# Weighing antibody edits against a DUF600 family protein

The target is a DUF600 family protein from Actinomycetes: MTKPLGPEAQSEILSAITARLQMVLPAGWRHLQIDYTAVGDTVISGGLLRMENGGMVGVALPEDVDERFGALRAGMANPETGAWLHATYRLDYPDAATVEYDRQQMPLWDDAPSGADCTRELELYPRAAEFVPEWMRERLTSR

The starting antibody Fv, with heavy (HC) and light (LC) chains each numbered sequentially: VH: QVQLQESGPGLVKPSQTLSLTCSFSGFSKRYRAVMVGWIRQPSGKGLEWLAYILFAGNKFYNPSLKSRLTISKDTSKNQVSLKITSVTAADTAVYFCARLYVSRLDYWGQGTLVTVSS VL: DIQMTQSTSSLSASVGDRVTITCRASQRIYDYLAWYQQKPGKAVKLLIYYNPPSTSGVPSRFSGSGSGTDYTLTISSLQQEDFATYFCQQGFLDSGTFGQGTKLEIK

In silico complex, binder last:
């Protein structure tokens, strides 16, 4: 287990994500929202990109950006509250980035997280019982 | 194997509501940004997109038809539905559903013909 | 609102010919464009998507080029099975419009 990421290390990862996106986003981009969701080993991520003409497109994350979000999640876990399940990253042209994290809400997936996903989540990122969401507790008792 | 199948009424009378269902299977439960779009084609005419529904429930409607369209999903049944209100003969078409993956329609159903006639 | 124009509605060519089908957008679409093939009795097939590029499961004789507002689909050596209608579509989720289609007839 590597050391938890302090605020400076978190900021460095986020800056690397932003720098990478600025290299690969097409000319004319205006606003990007990335949603990165994970429960256990299951990761579902994607982006919505708005262009300067108002057009919106769905985009996939570059592999190395996806990996950096994973590293951020692992490094931000703590024994009391666990890991976040959802990061919302927003980037406004040219470089204004914000990020929000949610440790409690069930990800809005096509299929809800399985009991196996939830079991694996708590193996990887333990949390105190009072910080285990009710939806997750329900899935731990069903298969 | 990704599969999509449209189902619909075949025949609808003018002014009624047309309801279509897309049943799908073989979607990767671990894939990014995967959902469904609806497209139609009048006989001998081109393709017209109708609506898309995405990962987090984002909905996109063809602006020229938006006031008459409703798209929804039922993930427990692996189904996406489209409703078109106040139909006319101009709504007679083959209706397709297709998998929407990163803004492209990579797998399509075979289509279902809907005829609007008295 | 972005209009997609395929100026040629029908095209006749012989097996072995090089065929080019064009598509023009009414404004810049940043390479978010797809080509589809429609054959009678078969499901519509995605051939090419420009950004990011994808051609998986498509014969190598099909290629795409273009930028800005002007895009092309090229079939380098036309085969009998390429008789079909070809549609372009811009990839914006809130606009999604298709070109009118180009019907390719093989002599």
């Amino acid at each position: 287990m590597t050391k938890p990421l302090g605020p400076e290390a978190q900021s460095e990862i986020l800056s690397a994500i932003t720098a990478r996106l600025q290299m690969v986003l097409p000319a004319g981009w205006r606003h990007l929202q990335i949603d990165y969701t994970a429960v256990g080993d299951t990761v579902i991520s994607g982006g919505l990109l708005r262009m300067e003409n108002g057009g919106m497109v769905g985009v996939a994350l570059p592999e190395d950006v996806d990996e950096r979000f994973g590293a951020l999640r692992a490094g931000m876990a703590n024994p009391e509250t666990g890991a976040w399940l959802h990061a919302t990253y927003r980037l406004d042209y040219p470089d204004a980035a914000t990020v929000e994290y949610d440790r409690q809400q069930m990800p809005l997936w096509d299929d809800a997280p399985s009991g196996a996903d939830c079991t694996r989540e708590l193996e990887l990122y333990p949390r105190a019982a009072e910080f285990v969401p009710e939806w997750m507790r329900e899935r731990l008792t069903s298969r | 194997q990704v599969q999509l199948q449209e189902s619909g009424p075949g025949l609808v009378k003018p002014s009624q509501t047309l309801s279509l269902t897309c049943s799908f299977s073989g979607f990767s439960k671990r894939y990014r940004a995967v959902m469904v779009g609806w497209i139609r084609q009048p006989s001998g005419k081109g393709l017209e997109w109708l609506a898309y529904i995405l990962f987090a429930g984002n909905k996109f409607y063809n602006p020229s038809l938006k006031s008459r369209l409703t798209i929804s999903k039922d993930t427990s049944k692996n189904q996406v539905s489209l409703k078109i209100t106040s139909v006319t003969a101009a709504d007679t078409a083959v209706y397709f559903c297709a998998r929407l993956y990163v803004s492209r329609l990579d797998y399509w159903g075979q289509g279902t013909l809907v005829t609007v006639s008295s | 609102d972005i209009q997609m124009t395929q100026s040629t509605s029908s095209l006749s060519a012989s097996v072995g010919d090089r065929v080019t089908i064009t598509c023009r957008a009414s404004q810049r679409i940043y390479d978010y464009l797809a080509w589809y093939q429609q054959k009678p009795g078969k499901a519509v097939k995605l051939l090419i998507y420009y950004n990011p590029p994808s051609t998986s499961g498509v014969p190598s004789r099909f290629s795409g080029s273009g930028s800005g507002t002007d895009y092309t689909l090229t079939i380098s050596s036309l085969q009998q099975e390429d008789f079909a209608t070809y549609f372009c579509q811009q990839g914006f989720l809130d606009s999604g419009t298709f070109g009118q289609g180009t019907k390719l007839e093989i002599k």

All structures and binding effects here are computed, not measured in a laboratory.

## The target's strands and neighbouring loops

What does HC Arg30Lys/Ser103Tyr do, when the arginine only grazes target Val43 and Ile44, and the serine target Val57 and Gly58?

Result: Predicted affinity decreases sharply, and no reliable pose emerges. Tyrosine may crowd the strand, though either edit could be responsible. The starting design remains the template.

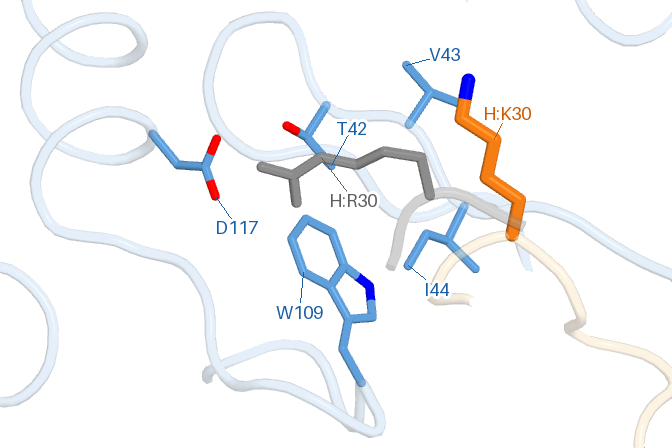
HC Arg30Lys near target Val43 and Ile44, with the old side chain gray, the new orange and target residues blue. Dashes in these pictures mark polar contacts in a single prediction; the discussion ignores those that don't recur across predictions.

HC Phe55 rests on target Ile44, and LC Tyr32 on target Val57. How does HC Phe55Glu/LC Tyr32Phe fare?

Result: This variant is a far poorer predicted binder, with uncertain placement. Putting a charge against isoleucine may be costly, as may losing the tyrosine hydroxyl.

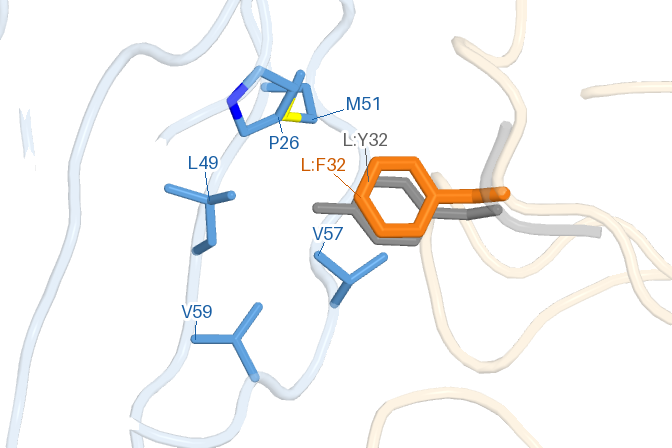
LC Tyr32Phe, overlaid on the template's pose, near target Val57.

What about HC Ala33Lys/LC Tyr32Trp, replacing an alanine without steady contact and the tyrosine on target Val57?

Result: It is predicted to bind much worse and cannot be placed confidently. Either larger side chain might not fit.

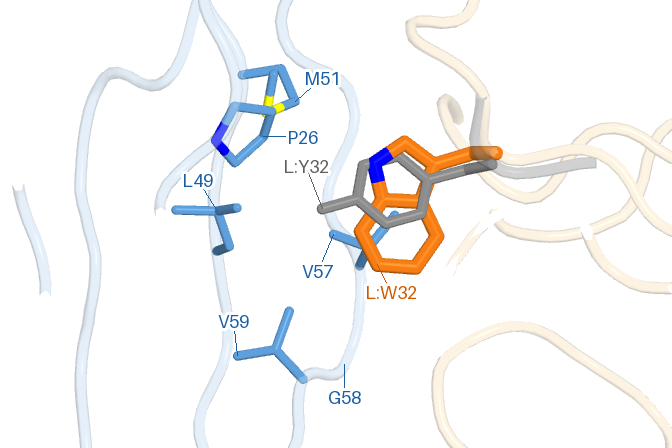
LC Tyr32Trp, overlaid on the template's pose, near target Pro26 and Val57.

LC Gly91 brushes target Met56 and Val57, while HC Phe55 covers target Ile44. What follows from HC Phe55Leu/LC Gly91Asn?

Result: The pair is predicted to be very damaging, leaving no dependable pose. The ring's shape or glycine's smallness may matter.

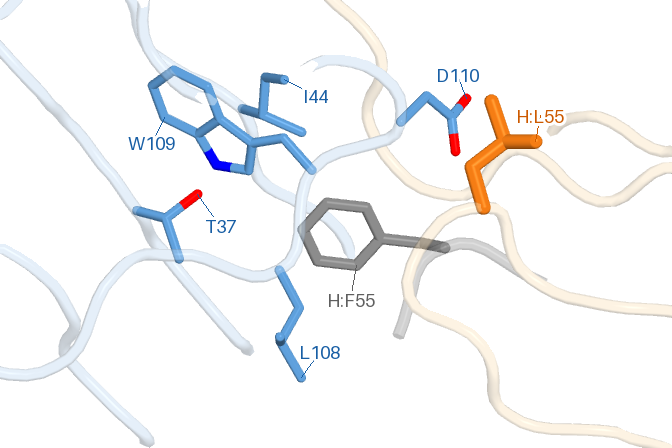
HC Phe55Leu, overlaid on the template's pose, near target Ile44.

HC Val102 skims target Gly58, Val59 and Ala60, and LC Gln27 hydrogen-bonds to target Asn53. How does HC Val102Asn/LC Gln27Asn compare?

Result: It is a better predicted binder and becomes the template. HC Asn102 packs against target Ala60 and hydrogen-bonds to its backbone, while HC Phe55 gains target Gly46. LC Asn27 has no steady contact, and HC Lys29 loses its salt bridge to target Asp111. An amide can satisfy exposed backbone as valine cannot, which plausibly outweighs the losses.

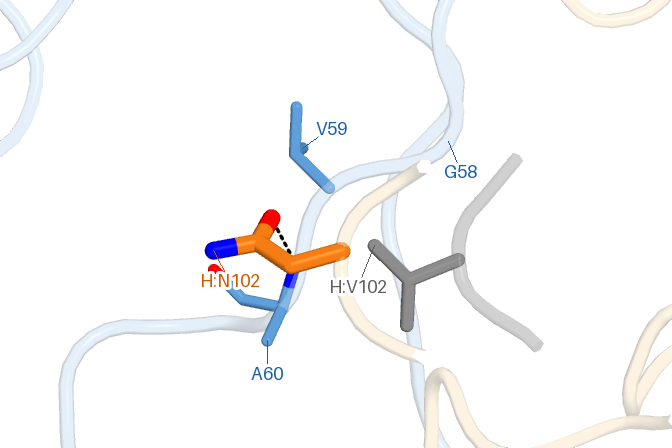
HC Val102Asn beside target Gly58, Val59 and Ala60.

Now HC Arg30 forms a salt bridge with target Asp66, and LC Tyr32 touches target Pro26 and Val57. What does HC Arg30Gln/LC Tyr32Gln do?

Result: The variant is predicted to bind far more weakly, its pose unresolved. Glutamine supplies neither charge nor ring, and either might be missed.

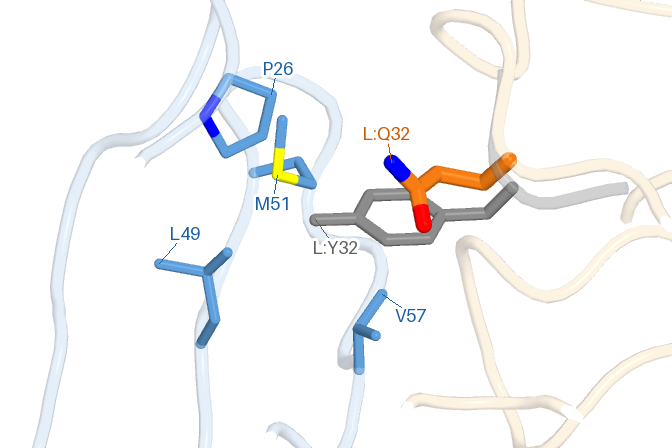
LC Tyr32Gln, overlaid on the template's pose, near target Pro26 and Val57.

HC Lys29 lies against target Thr42, and HC Phe60 against target Met56. What happens with HC Lys29Ile/Phe60Ile?

Result: Predicted affinity decreases greatly, with no trustworthy pose. The shorter, branched isoleucines may not reach these partners.

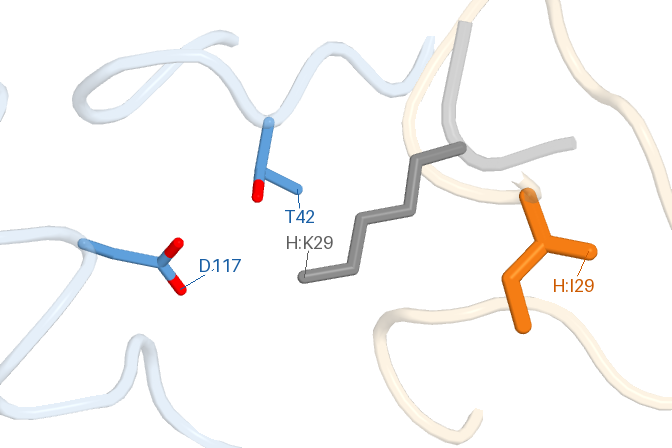
HC Lys29Ile near target Thr42 and Asp117.

HC Ala56 grazes target Leu108, while LC Leu93 pairs backbones with target Met56 and packs against it and Val57. How does HC Ala56Leu/LC Leu93Tyr fare?

Result: It is predicted to bind far worse and has no settled placement. Tyrosine may be too bulky beside the paired backbones, though the other edit could contribute.

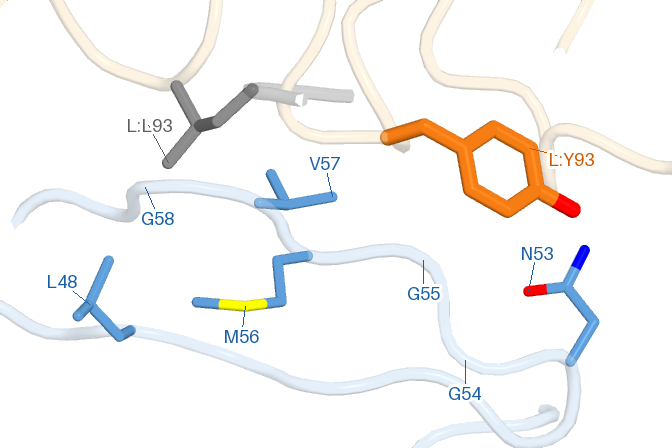
LC Leu93Tyr, overlaid on the template's pose, near target Met56 and Val57.

HC Phe55 spans target Asp35, Ile44, Ser45 and Gly46, and HC Phe60 meets target Met56. What does HC Phe55Ser/Phe60Tyr change?

Result: These edits are predicted to be highly damaging. The pose shifts, leaving the serine just brushing target Ile44 and the tyrosine just brushing target Met56. Lost packing is the likely cause.

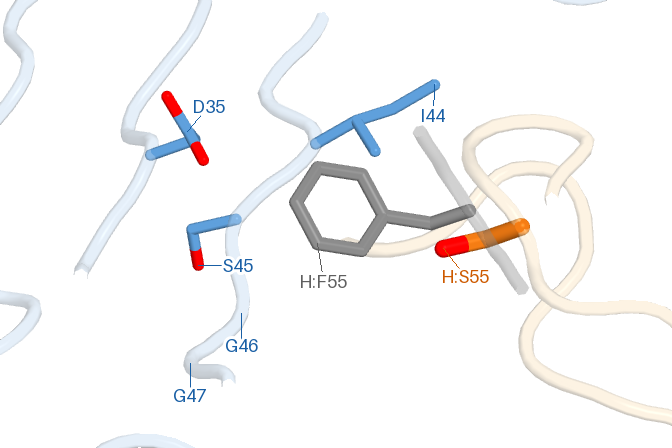
HC Phe55Ser near target Asp35, Ile44, Ser45 and Gly46.

What if HC Lys29Thr/Phe55Leu replaces the lysine on target Thr42 and that same ring over target Ile44?

Result: The variant is a much poorer predicted binder, without a reliable pose. Both variants containing HC Leu55 fare badly, suggesting that hydrophobicity alone is insufficient, although neither isolates it.

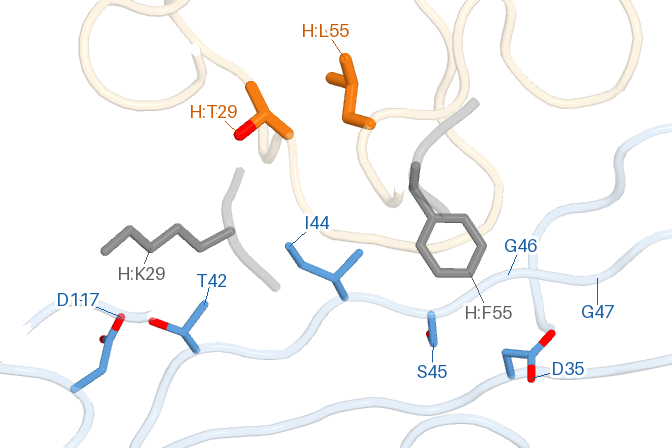
HC Lys29Thr/Phe55Leu, overlaid on the template's pose, near target Thr42 and Ile44.

## The light-chain side

LC Arg28 forms a salt bridge with target Glu52 and bonds through its backbone to target Asn53. LC Leu93 sits on target Met56 and Val57. What does LC Arg28His/Leu93Ile do?

Result: The pair is predicted to be tolerated, with about the same affinity, so the template stays. Both positions keep their backbone bonds, and isoleucine packs as leucine did. The salt bridge goes, as does HC Phe55's contact with target Gly46. New contacts may compensate: HC Tyr31, Lys59 and Phe60 engage target Val43, Asp110 and Leu48, respectively.

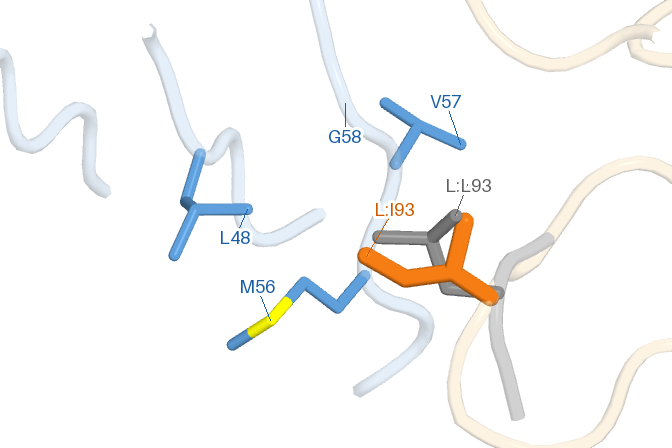
LC Leu93Ile beside target Met56 and Val57.

LC Asn51 scarcely reaches target Pro26. How does LC Asn51Arg/Leu93Ile fare, again replacing the leucine on target Met56 and Val57?

Result: Predicted affinity increases, and this becomes the template. LC Arg51 packs against target Pro26 and LC Ile93 preserves leucine's contacts, though HC Phe55 loses target Gly46. Arginine's longer reach probably helps, since the previous variant also has the isoleucine, but neither edit is tested alone.

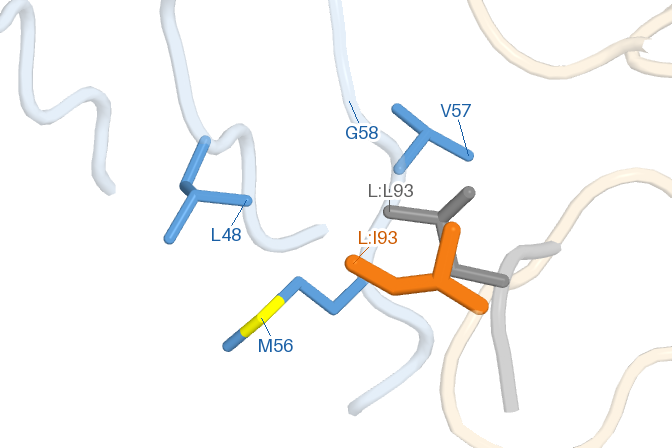
LC Leu93Ile near target Leu48, Met56 and Val57.

## The heavy-chain loops and the interface rim

HC Tyr31 pairs backbones with target Val43, and HC Asn102 hydrogen-bonds to target Ala60. What follows from HC Tyr31Arg/Asn102Val?

Result: The variant is predicted to bind much more weakly, with no dependable placement. Valine forfeits the side-chain bond, but the starting design holds its pose with that valine, so the arginine may contribute.

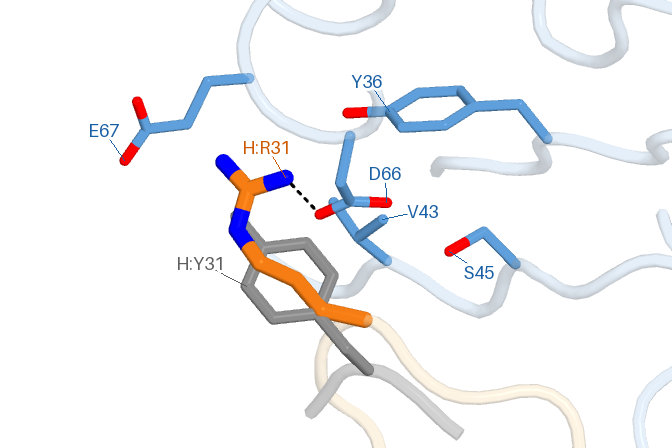
HC Tyr31Arg near target Val43, Ser45 and Asp66.

What about HC Asn102Thr/LC Arg51Pro, changing the partners of target Ala60 and Pro26?

Result: Predicted affinity decreases steeply, and the pose is uncertain. Threonine may be too short for the bond, or proline may distort its loop.

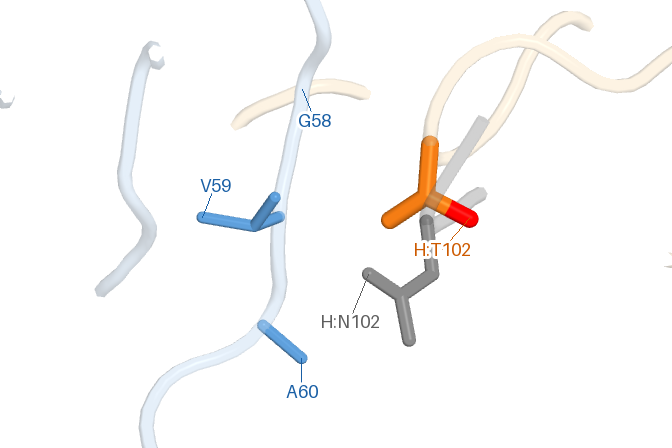
HC Asn102Thr beside target Gly58, Val59 and Ala60.

HC Arg32 now only brushes target Ser45, as HC Ala56 does target Leu108. How does HC Arg32Asn/Ala56Ile compare?

Result: It is predicted to bind more tightly and becomes the template. HC Asn32 nestles against target Ala60 and Leu61, hydrogen-bonding to the latter's backbone. HC Ile56 covers target Asp35, Thr37 and Ile44, while HC Phe55 leaves Ile44. HC Ile53 gains packing with target Asp110, and HC Lys73 a bond to target Trp109's backbone. Both edits plausibly help, one satisfying loop backbone and the other burying strand surface.

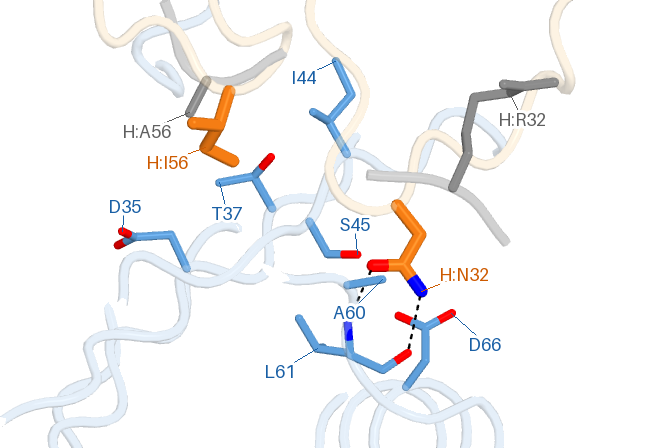
HC Arg32Asn/Ala56Ile, with the old binder overlaid on the new pose, near target Thr37, Ile44, Ala60 and Leu61.

HC Lys59 packs against target Asp110 in a salt bridge, and LC Arg51 rests on target Pro26. What does HC Lys59Thr/LC Arg51Asn do?

Result: The variant is a poorer predicted binder and is set aside. Threonine makes no steady contact, and asparagine only grazes target Pro26. HC Ile53 also loses target Asp110, and HC Ile56 loses target Asp35 and Thr37. Either long side chain may help hold the interface in place.

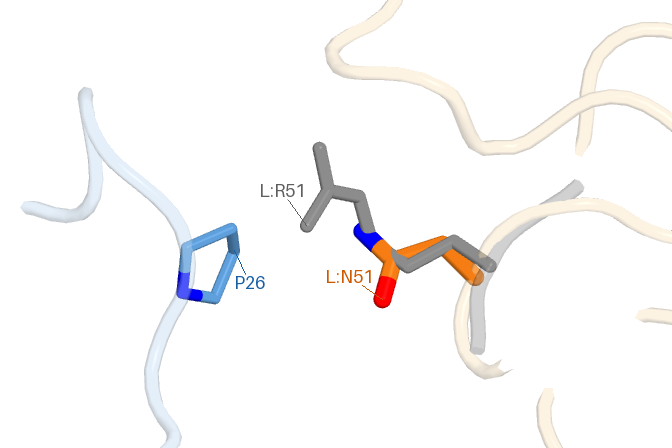
LC Arg51Asn beside target Pro26.

## The whole interface

The best design, a far better predicted binder than the start, carries HC Arg32Asn/Ala56Ile/Val102Asn and LC Gln27Asn/Asn51Arg/Leu93Ile: VH: QVQLQESGPGLVKPSQTLSLTCSFSGFSKRYNAVMVGWIRQPSGKGLEWLAYILFIGNKFYNPSLKSRLTISKDTSKNQVSLKITSVTAADTAVYFCARLYNSRLDYWGQGTLVTVSS VL: DIQMTQSTSSLSASVGDRVTITCRASNRIYDYLAWYQQKPGKAVKLLIYYRPPSTSGVPSRFSGSGSGTDYTLTISSLQQEDFATYFCQQGFIDSGTFGQGTKLEIK

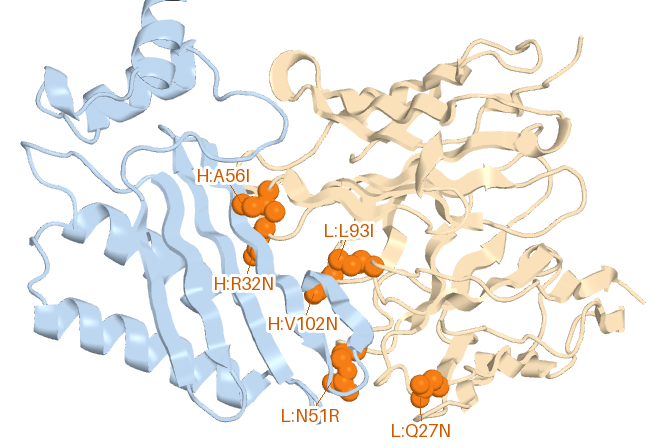
The final complex, target pale blue and binder pale orange, with side chains that differ from the start as orange spheres.

The predictions favor backbone pairing with the target's strands, through HC Tyr31 and Ala33 at target Val43 and Ser45, and LC Ile93 at target Met56. Around these they favor hydrophobic cover: HC Ile56 on target Ile44, and HC Phe60, LC Tyr32, LC Phe92 and leucine or isoleucine at LC 93 over target Met56 and Val57.

Asparagines at HC 32 and 102 suit the backbone of target Ala60 and Leu61. Long, positive side chains suit HC 30, HC 59 and LC 51, reaching target Asp66, Asp110 and Pro26, respectively.

The predictions discourage replacing HC Phe55, HC Phe60 or LC Tyr32, or adding bulk at HC 33, HC 103, LC 91 or LC 93. Because every variant pairs two edits, these single-position preferences remain inferences.